Nanobody design against a YlxR domain-containing protein

The target, a YlxR domain-containing protein from Campylobacterales, has this sequence: MHKKTSNPTRMCINCKKRDFQKNLLRFQCSDKNVVQYSHNNGRSFYLCPECIKADHKKLLKTLSRQCKREIKLTDLEKIVYG

The starting binder, a nanobody of 124 residues, has this sequence: QVQLVESGGGLVQAGGSLRLSCAASGRTSSILSMGWFRQAPGKEREFVAAIDFVVDRTYYADSVKGRFTISRDNAKNTVYLQMNSLKPEDTAVYYCAANTRPRSVRPSDRYDYWGQGTQVTVSS

The predicted pose of the binder on its target:
């Protein structure tokens, strides 16, 4: 049996459900947008795929609170297509 | 973790229609977008259409706009490509693809899961 697992759990900041980190999407705030996490850039947070695809009214409020600026639907478009 | 199975290909005369289906299974909740690509013999694989599950937008290659429509059935994790007014130049193997990750720095890595393809042949 292997020693301790490398599958940590984290919480989606939108729905508060916990899942393995590998099943969640990880982001960070920037001055211009919510972007994919890159190391050494401060606070990161997680969202489950279900939350990012639905419940946009709640999601935008959650992201705006997290990033302390208004996050709009057009900002979400950049998550997939940029 | 995600498997994609295409169906609906076949032989059709020019001017005809076909509807392709792509059924996703496995960890389908992780899918952020799905798309269709095609590859004719001796040519590079080319983009046909995509649907973004995050903002519910559809995108089409110029060559198929007005003739093809991509849609999805959320309840069945299935995406469709309705192909109307088919032309011989639409003859190709059509592949379904899925993206489960946020935008990557390498555009070529945008779709991380692919089906095995379904043949569409349009005769004149």
């Amino acid at each position: 049996m292997h020693k301790k697992t490398s599958n940590p759990t984290r919480m989606c900041i939108n729905c508060k459900k916990r899942d393995f980190q590998k099943n969640l999407l990880r982001f960070q705030c920037s001055d211009k947008n919510v972007v994919q996490y890159s190391h050494n850039n401060g606070r990161s947070f997680y969202l489950c795929p279900e939350c990012i695809k639905a419940d946009h009214k709640k999601l935008l409020k959650t992201l705006s609170r997290q990033c302390k600026r208004e996050i709009k639907l057009t900002d979400l478009e950049k998550i997939v297509y940029g | 973790q995600v498997q994609l199975v295409e169906s609906g290909g076949g032989l059709v005369q020019a001017g005809g229609s076909l509807r392709l289906s792509c059924a996703a299974s496995g960890r389908t909740s992780s899918i952020l977008s799905m798309g269709w690509f095609r590859q004719a013999p001796g040519k590079e694989r080319e983009f046909v259409a995509a649907i973004d599950f995050v903002v519910d937008r559809t995108y089409y290659a110029d060559s198929v706009k007005g003739r093809f429509t991509i849609s999805r059935d959320n309840a069945k994790n299935t995406v469709y490509l309705q192909m109307n007014s088919l032309k011989p130049e639409d003859t190709a193997v059509y592949y379904c693809a899925a993206n489960t990750r946020p935008r990557s720095v390498r555009p070529s890595d945008r779709y991380d899961y692919w089906g095995q393809g379904t043949q569409v042949t349009v005769s004149s």

The site on the target includes helical residues from P49 to H56, the C-terminal stretch from L73 to G82, and strand residues such as L25, F27 and Q36. Numbering runs sequentially along each chain and follows no antibody scheme. Every structure and outcome here is a computed prediction, untested by experiment.

Each mutant is built on the working design, the best binder so far. Replaced residues always belong to the binder, and the residues they touch belong to the target.

The first mutant combines V54I and R110K. In CDR2, V54 rests against the target's I52, L76 and V80 and makes a backbone hydrogen bond to H56, while R110 in CDR3 grazes Y81. Predicted affinity seems about the same, so the working design stays. I54 keeps the valine's contacts and K110 has no steady partner, suggesting that these conservative changes fit without adding much.

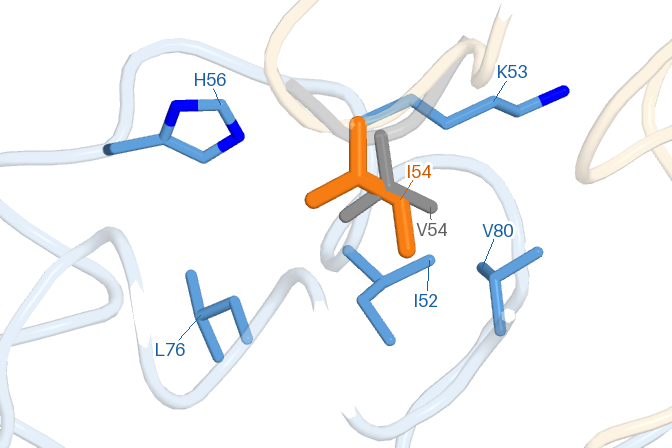
V54I beside target I52, H56, L76 and V80, with the old side chain gray, the new one orange and target residues blue, as in all close-ups. Dashes in these pictures mark polar contacts in a single prediction; only those that persist from model to model count as bonds in the text.

Next is D52A, at a CDR2 aspartate that only brushes the target's V80 and Y81. Following this replacement, the complex shows greatly impaired predicted binding, and the mutant is dropped. It cannot be placed confidently on the target. Such light contacts do not explain the loss; perhaps the aspartate helps hold its own loop in shape.

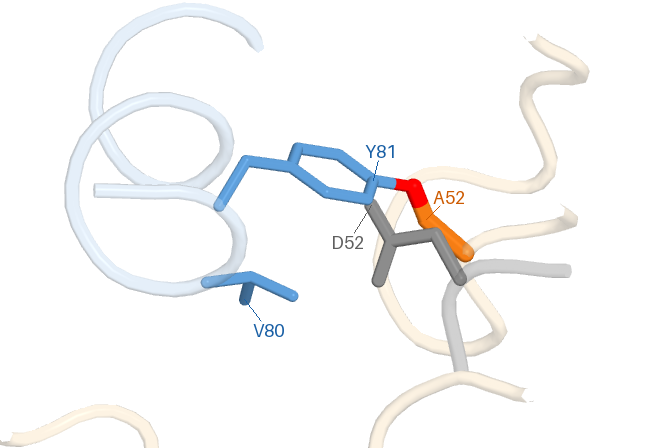
D52A with target V80 and Y81.

R103Y and Y111H both lie in CDR3. R103 shares a backbone hydrogen bond with the target's I79, and Y111 lightly touches Y81. Once both are in the sequence, affinity is expected to be about unchanged, and neither is kept. Y103 skims Q36 and the stretch from I79 to G82, while H111 makes no lasting contact. The new ring apparently finds no snug place to settle.

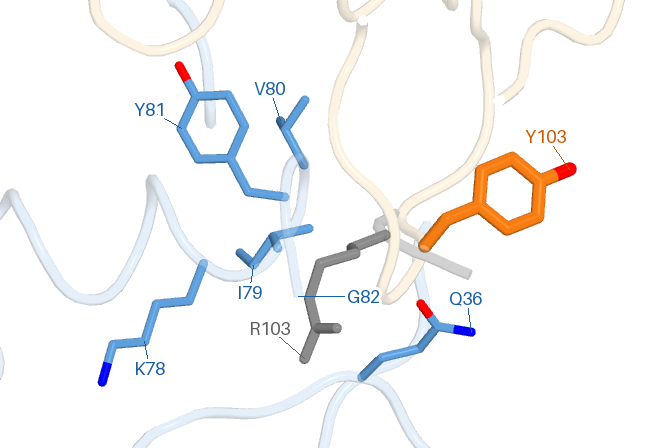
R103Y with target Q36 and K78 through G82.

R27S, S29A and V54A shorten three side chains. In CDR1, R27 touches and hydrogen-bonds to the target's N23, and S29 does the same with E50 while its backbone bonds to K53. V54 sits against I52, L76 and V80. Predicted engagement fades sharply, and the mutant is set aside. No reliable binding arrangement emerges. Removing two polar groups and some nonpolar surface together may be too much, but their shares cannot be separated.

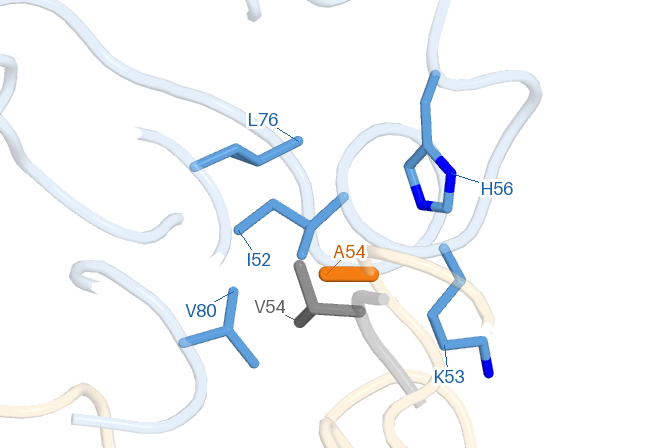
V54A with target I52, H56, L76 and V80.

R27K and V54R revisit the arginine at the target's N23 and the valine among I52, L76 and V80. Computationally, this binder compares very unfavorably with the working design and is discarded. Its position on the target is uncertain. A long, charged arginine plausibly suits that nonpolar patch poorly, although the lysine could also contribute.

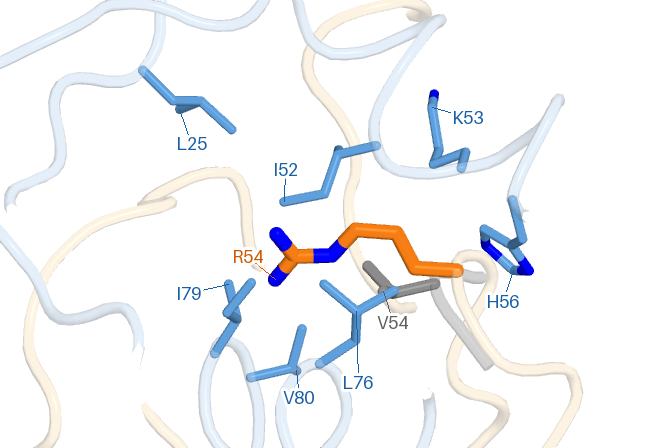
V54R, laid onto the earlier design's pose, with target I52, K53, H56, L76 and V80.

D52M, V54S and V55H all change CDR2. D52 grazes the target's V80 and Y81, V54 meets I52, L76 and V80, and V55 leans on L73 and E77. The prediction is a much worse binder, and nothing carries forward. The complex has no dependable geometry. Losing D52 is costly even alone, so this result says little about the serine or histidine.

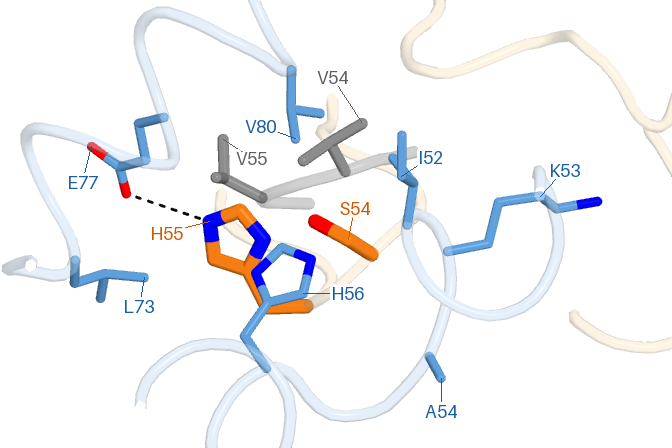
V54S and V55H with target I52, H56, L73, E77 and V80.

N99K replaces a CDR3 asparagine that just reaches the target's V80. Predicted affinity seems higher, and this mutant becomes the working design. K99 lies against V80 and hydrogen-bonds to its backbone. Elsewhere, the binder's S33 gains a hydrogen bond to Y81, and its A50 gains contact with the same residue. Lysine's greater length probably lets it reach a backbone carbonyl that asparagine cannot.

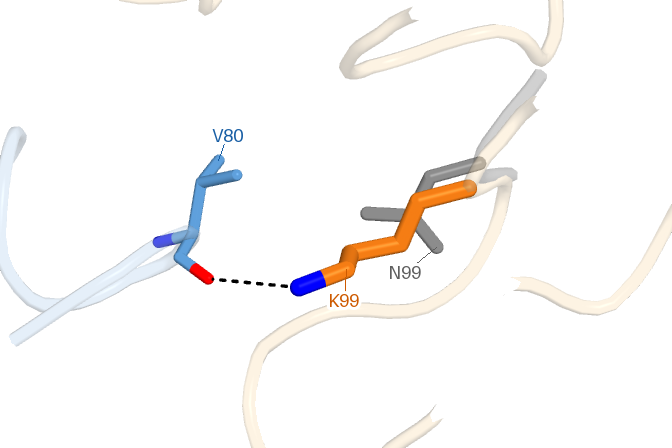
N99K with target V80.

R103G removes a side chain that now rests along the target's V80, Y81 and G82; the residue also hydrogen-bonds to the backbones of I79 and Y81. Following the replacement, the complex shows improved predicted binding, and G103 is kept. The glycine forms a backbone-to-backbone hydrogen bond with V80. The binder's S29 gains contact with E50, and L32 with K53 and Y81, while its S33 and A50 lose Y81 and its D52 loses V80. Glycine's small size and flexibility may let the two main chains pair more comfortably.

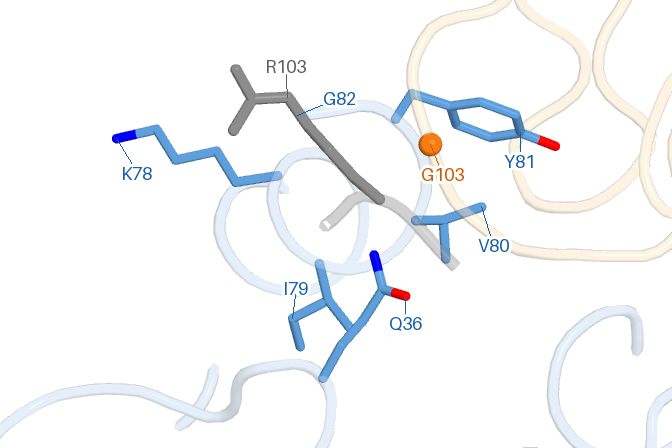
R103G with target Q36 and K78 through G82.

R57D, P102H and S104V come together. R57 in CDR2 forms a salt bridge with the target's E77, P102 in CDR3 sits against F27, Q36 and V80, and S104 brushes Y81. With these in the sequence, affinity is expected to be far lower, and the mutant is dropped. No trustworthy placement results. Aspartate could repel E77, and histidine could crowd a largely nonpolar patch, but neither is tested alone.

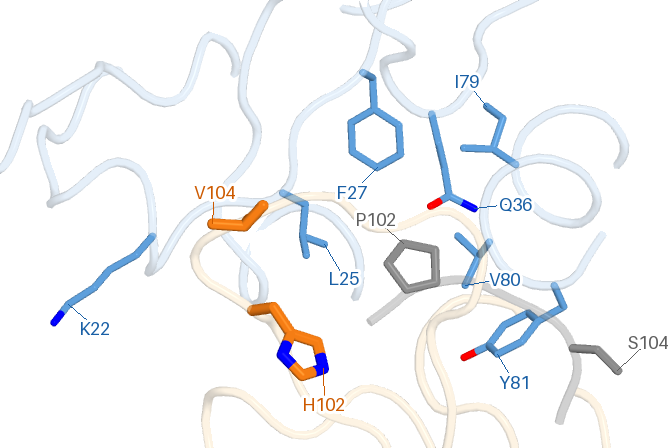
P102H and S104V, laid onto the earlier design's pose, with target L25, F27, Q36, V80 and Y81.

In L32M with D52P, the CDR1 leucine touches the target's L25 and K53 and makes a backbone hydrogen bond to Y81, while the aspartate lies against Y81. Modelled engagement falls steeply, so the working design stands. The binder finds no convincing position. Proline may distort CDR2, and every mutant lacking D52 has fared poorly, which leaves the methionine's effect unknown.

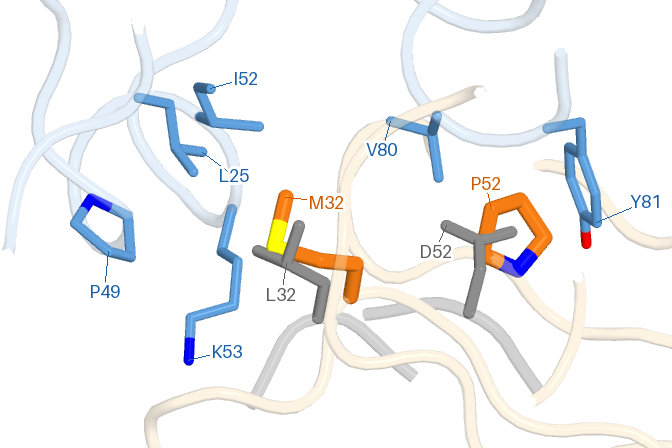
L32M and D52P with target L25, K53, V80 and Y81.

V55L and P102L introduce two leucines. V55 contacts the target's L73 and E77, and P102 contacts F27, Q36 and V80. Computationally, this binder compares favorably with the working design and takes its place. L55 keeps the valine's partners, while L102 keeps the proline's and adds L25. Fuller coverage of that nonpolar patch is a plausible reason, though either leucine could be responsible.

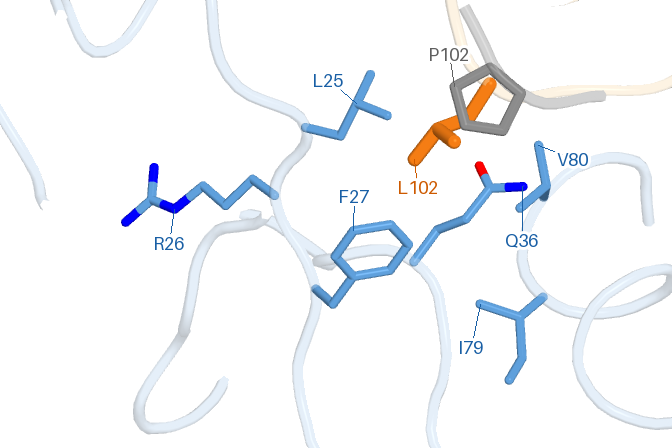
P102L with target L25, F27, Q36 and V80.

V54S comes next with D112N. V54 now touches the target's I52 and Y81 and keeps its backbone bond to H56; D112 in CDR3 has no steady partner. The prediction is a far weaker binder, and the pair is not kept. S54 meets K53 and Y81 and hydrogen-bonds to Y81, while N112 stays out of contact. The binder's K99 and G103 gain hydrogen bonds to the backbones of V80 and I79, but R57 lies less closely against E77 and S104 loses a backbone bond to Y81. These mixed changes do not explain so large a drop, and either replacement may be involved.

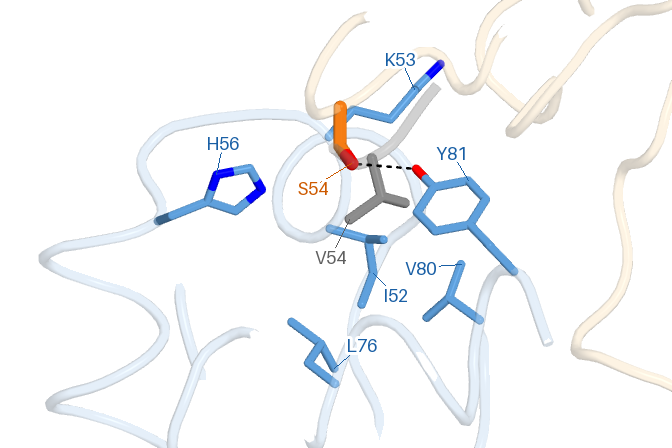
V54S with target I52, K53, H56 and Y81.

R27Y, F53I and G103S span all three CDRs. R27 hydrogen-bonds to the target's N23, F53 rests against K53, and G103 pairs with the backbone of V80. Predicted affinity seems much lower, and the mutant is discarded. Its placement is unreliable. Serine might hinder the close backbone pairing, but the lost arginine or phenylalanine could matter as much.

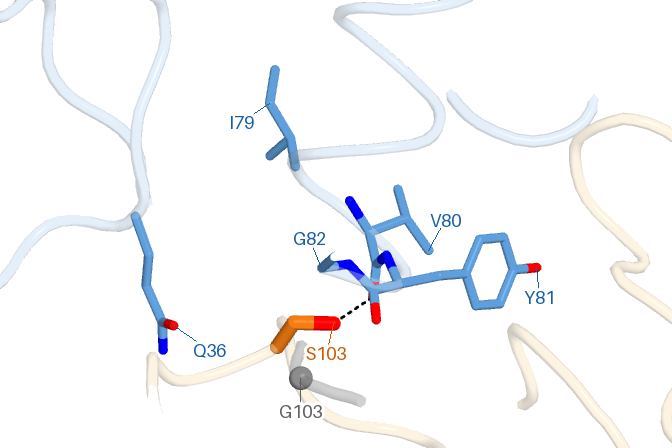
G103S with target Q36 and I79 through G82.

L32Y enlarges the leucine that touches the target's L25 and bonds through its backbone to Y81. Following this replacement, the complex shows severely impaired predicted binding, so L32 stays. Y32 reaches L25, P49, I52 and K53, but the bond to Y81 disappears. The binder's S29 also loses contact with E50, and L102 with Q36. The ring probably shifts the binder in making room for itself: touching more residues need not mean fitting better.

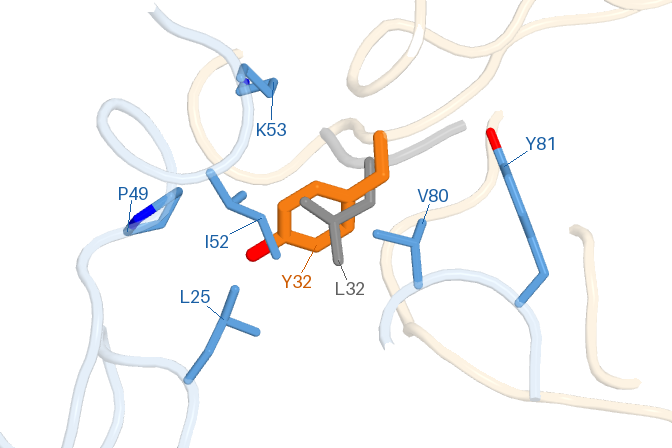
L32Y with target L25, P49, I52, K53 and Y81.

S33M lengthens a CDR1 serine that grazes the target's Y81. Once methionine is in the sequence, affinity is expected to be lower, and it is not kept. M33 finds no steady partner, and the binder's G103 and S104 lose their backbone bonds to V80 and Y81. The added bulk may disturb how CDR3 meets the target's tail.

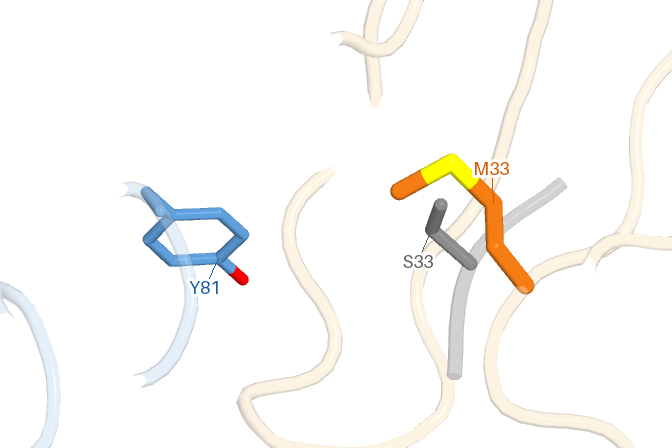
S33M with target Y81.

G103R restores the original arginine in place of the glycine paired with the target's V80. Predicted engagement weakens greatly, and glycine stays. R103 makes a backbone hydrogen bond to Q36 instead, and the binder's S104 loses its bond to Y81. This agrees with the earlier change in the opposite direction, and suggests that arginine hinders pairing with the tail in this loop.

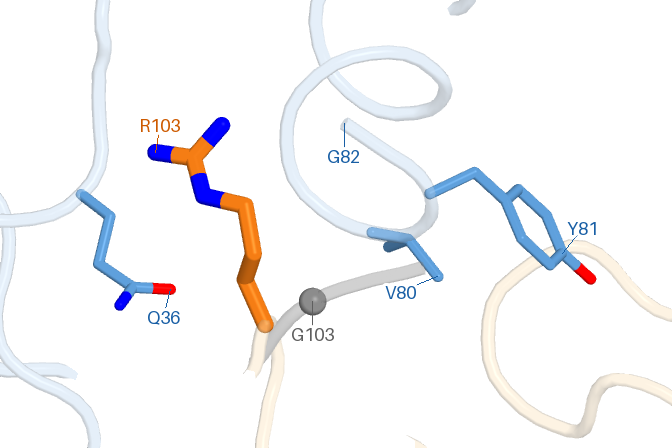
G103R with target Q36, V80, Y81 and G82.

L55F and L102P replace the leucine touching the target's L73 and E77 and the one touching L25, F27, Q36 and V80. Computationally, this binder performs comparably to the working design, which is retained. F55 spreads across H56, L73, L76, E77, V80 and Y81, while P102 gives up L25. A gain at one position may offset a loss at the other, or both may matter little.

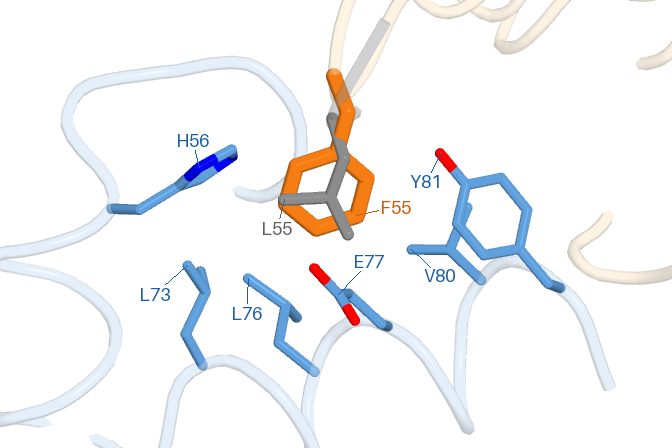
L55F with target H56, L73, L76, E77, V80 and Y81.

S33A, V54S and R57H alter the serine near the target's Y81, the valine against I52 and Y81, and the arginine in the salt bridge with E77. The prediction is a better binder, and all three are carried forward. A33 settles against Y81, S54 touches K53 and Y81 and hydrogen-bonds to Y81, and H57 only brushes E77. The binder's L55 trades E77 for H56, K99 and G103 gain bonds to the backbones of V80 and I79, and S104 loses its bond to Y81. A closer fit around Y81 may outweigh the lost salt bridge. Yet S54 makes the same contacts in the much poorer D112N mutant, so it cannot take the credit alone.

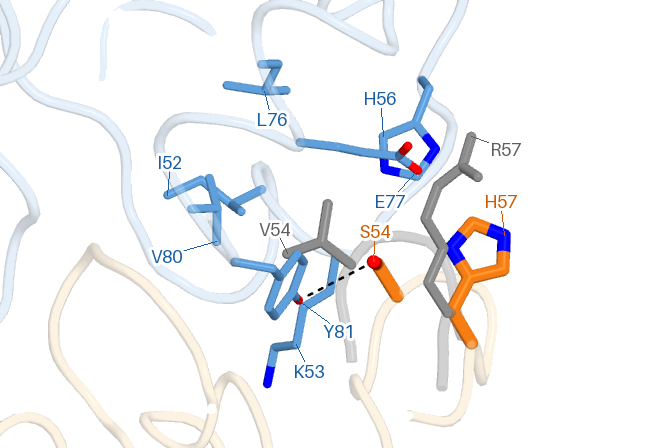
V54S and R57H with target K53, H56, E77 and Y81.

L102M changes the leucine lying across the target's L25, F27, Q36 and V80. Predicted affinity seems far lower, so leucine stays. M102 retains only a faint contact with L25. The binder's L32 and S54 both lose K53, and S54 loses its hydrogen bond to Y81. The flexible, unbranched methionine probably holds this patch less well than a compact side chain, letting the binder shift.

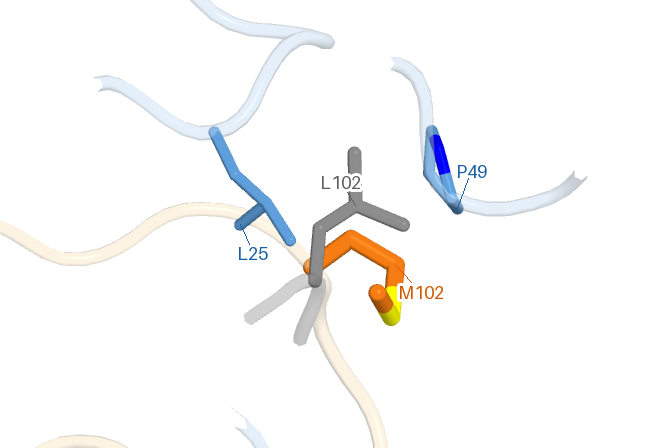
L102M, with the old binder laid onto the new pose, beside target L25 and P49.

The best design overall carries S33A, V54S, V55L, R57H, N99K, P102L and R103G. It is predicted to bind far better than the starting nanobody, with a confidently modelled interface.

Its sequence is: QVQLVESGGGLVQAGGSLRLSCAASGRTSSILAMGWFRQAPGKEREFVAAIDFSLDHTYYADSVKGRFTISRDNAKNTVYLQMNSLKPEDTAVYYCAAKTRLGSVRPSDRYDYWGQGTQVTVSS

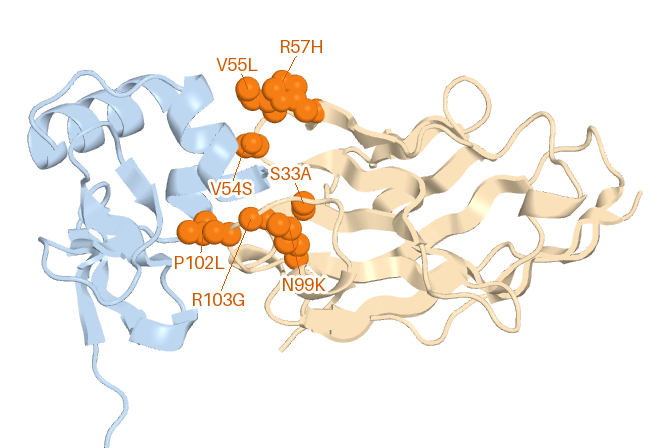
The whole final complex, with the target pale blue, the binder pale orange and the side chains that differ from the start as orange spheres.

The predictions favor a binder that gathers around the target's C-terminal I79, V80 and Y81. In CDR3, they favor a long lysine at 99 to reach the backbone of V80, and glycine at 103 to pair with the backbones of I79 and V80, while V105 pairs with Y81. A compact nonpolar residue suits 102, where leucine covers L25, F27, Q36 and V80.

The binder's L32, A33, D52 and S54 also surround Y81. The predictions favor leucine at 32, a small side chain at 33 and aspartate at 52. Serine at 54 depends on the accompanying changes, and 55 accepts nonpolar residues of several sizes. In CDR1, the backbones of S29 and I31 hold the target's K53, and R27 meets N23 and forms a salt bridge with D19, though these positions are never tested singly. The salt bridge to E77 appears dispensable.

The clearest changes to avoid, on these predictions, are alanine at 52, tyrosine at 32, methionine at 33 or 102, and arginine at 103. Extra bulk is disfavored where it disturbs the backbone hydrogen bonds to the target's tail.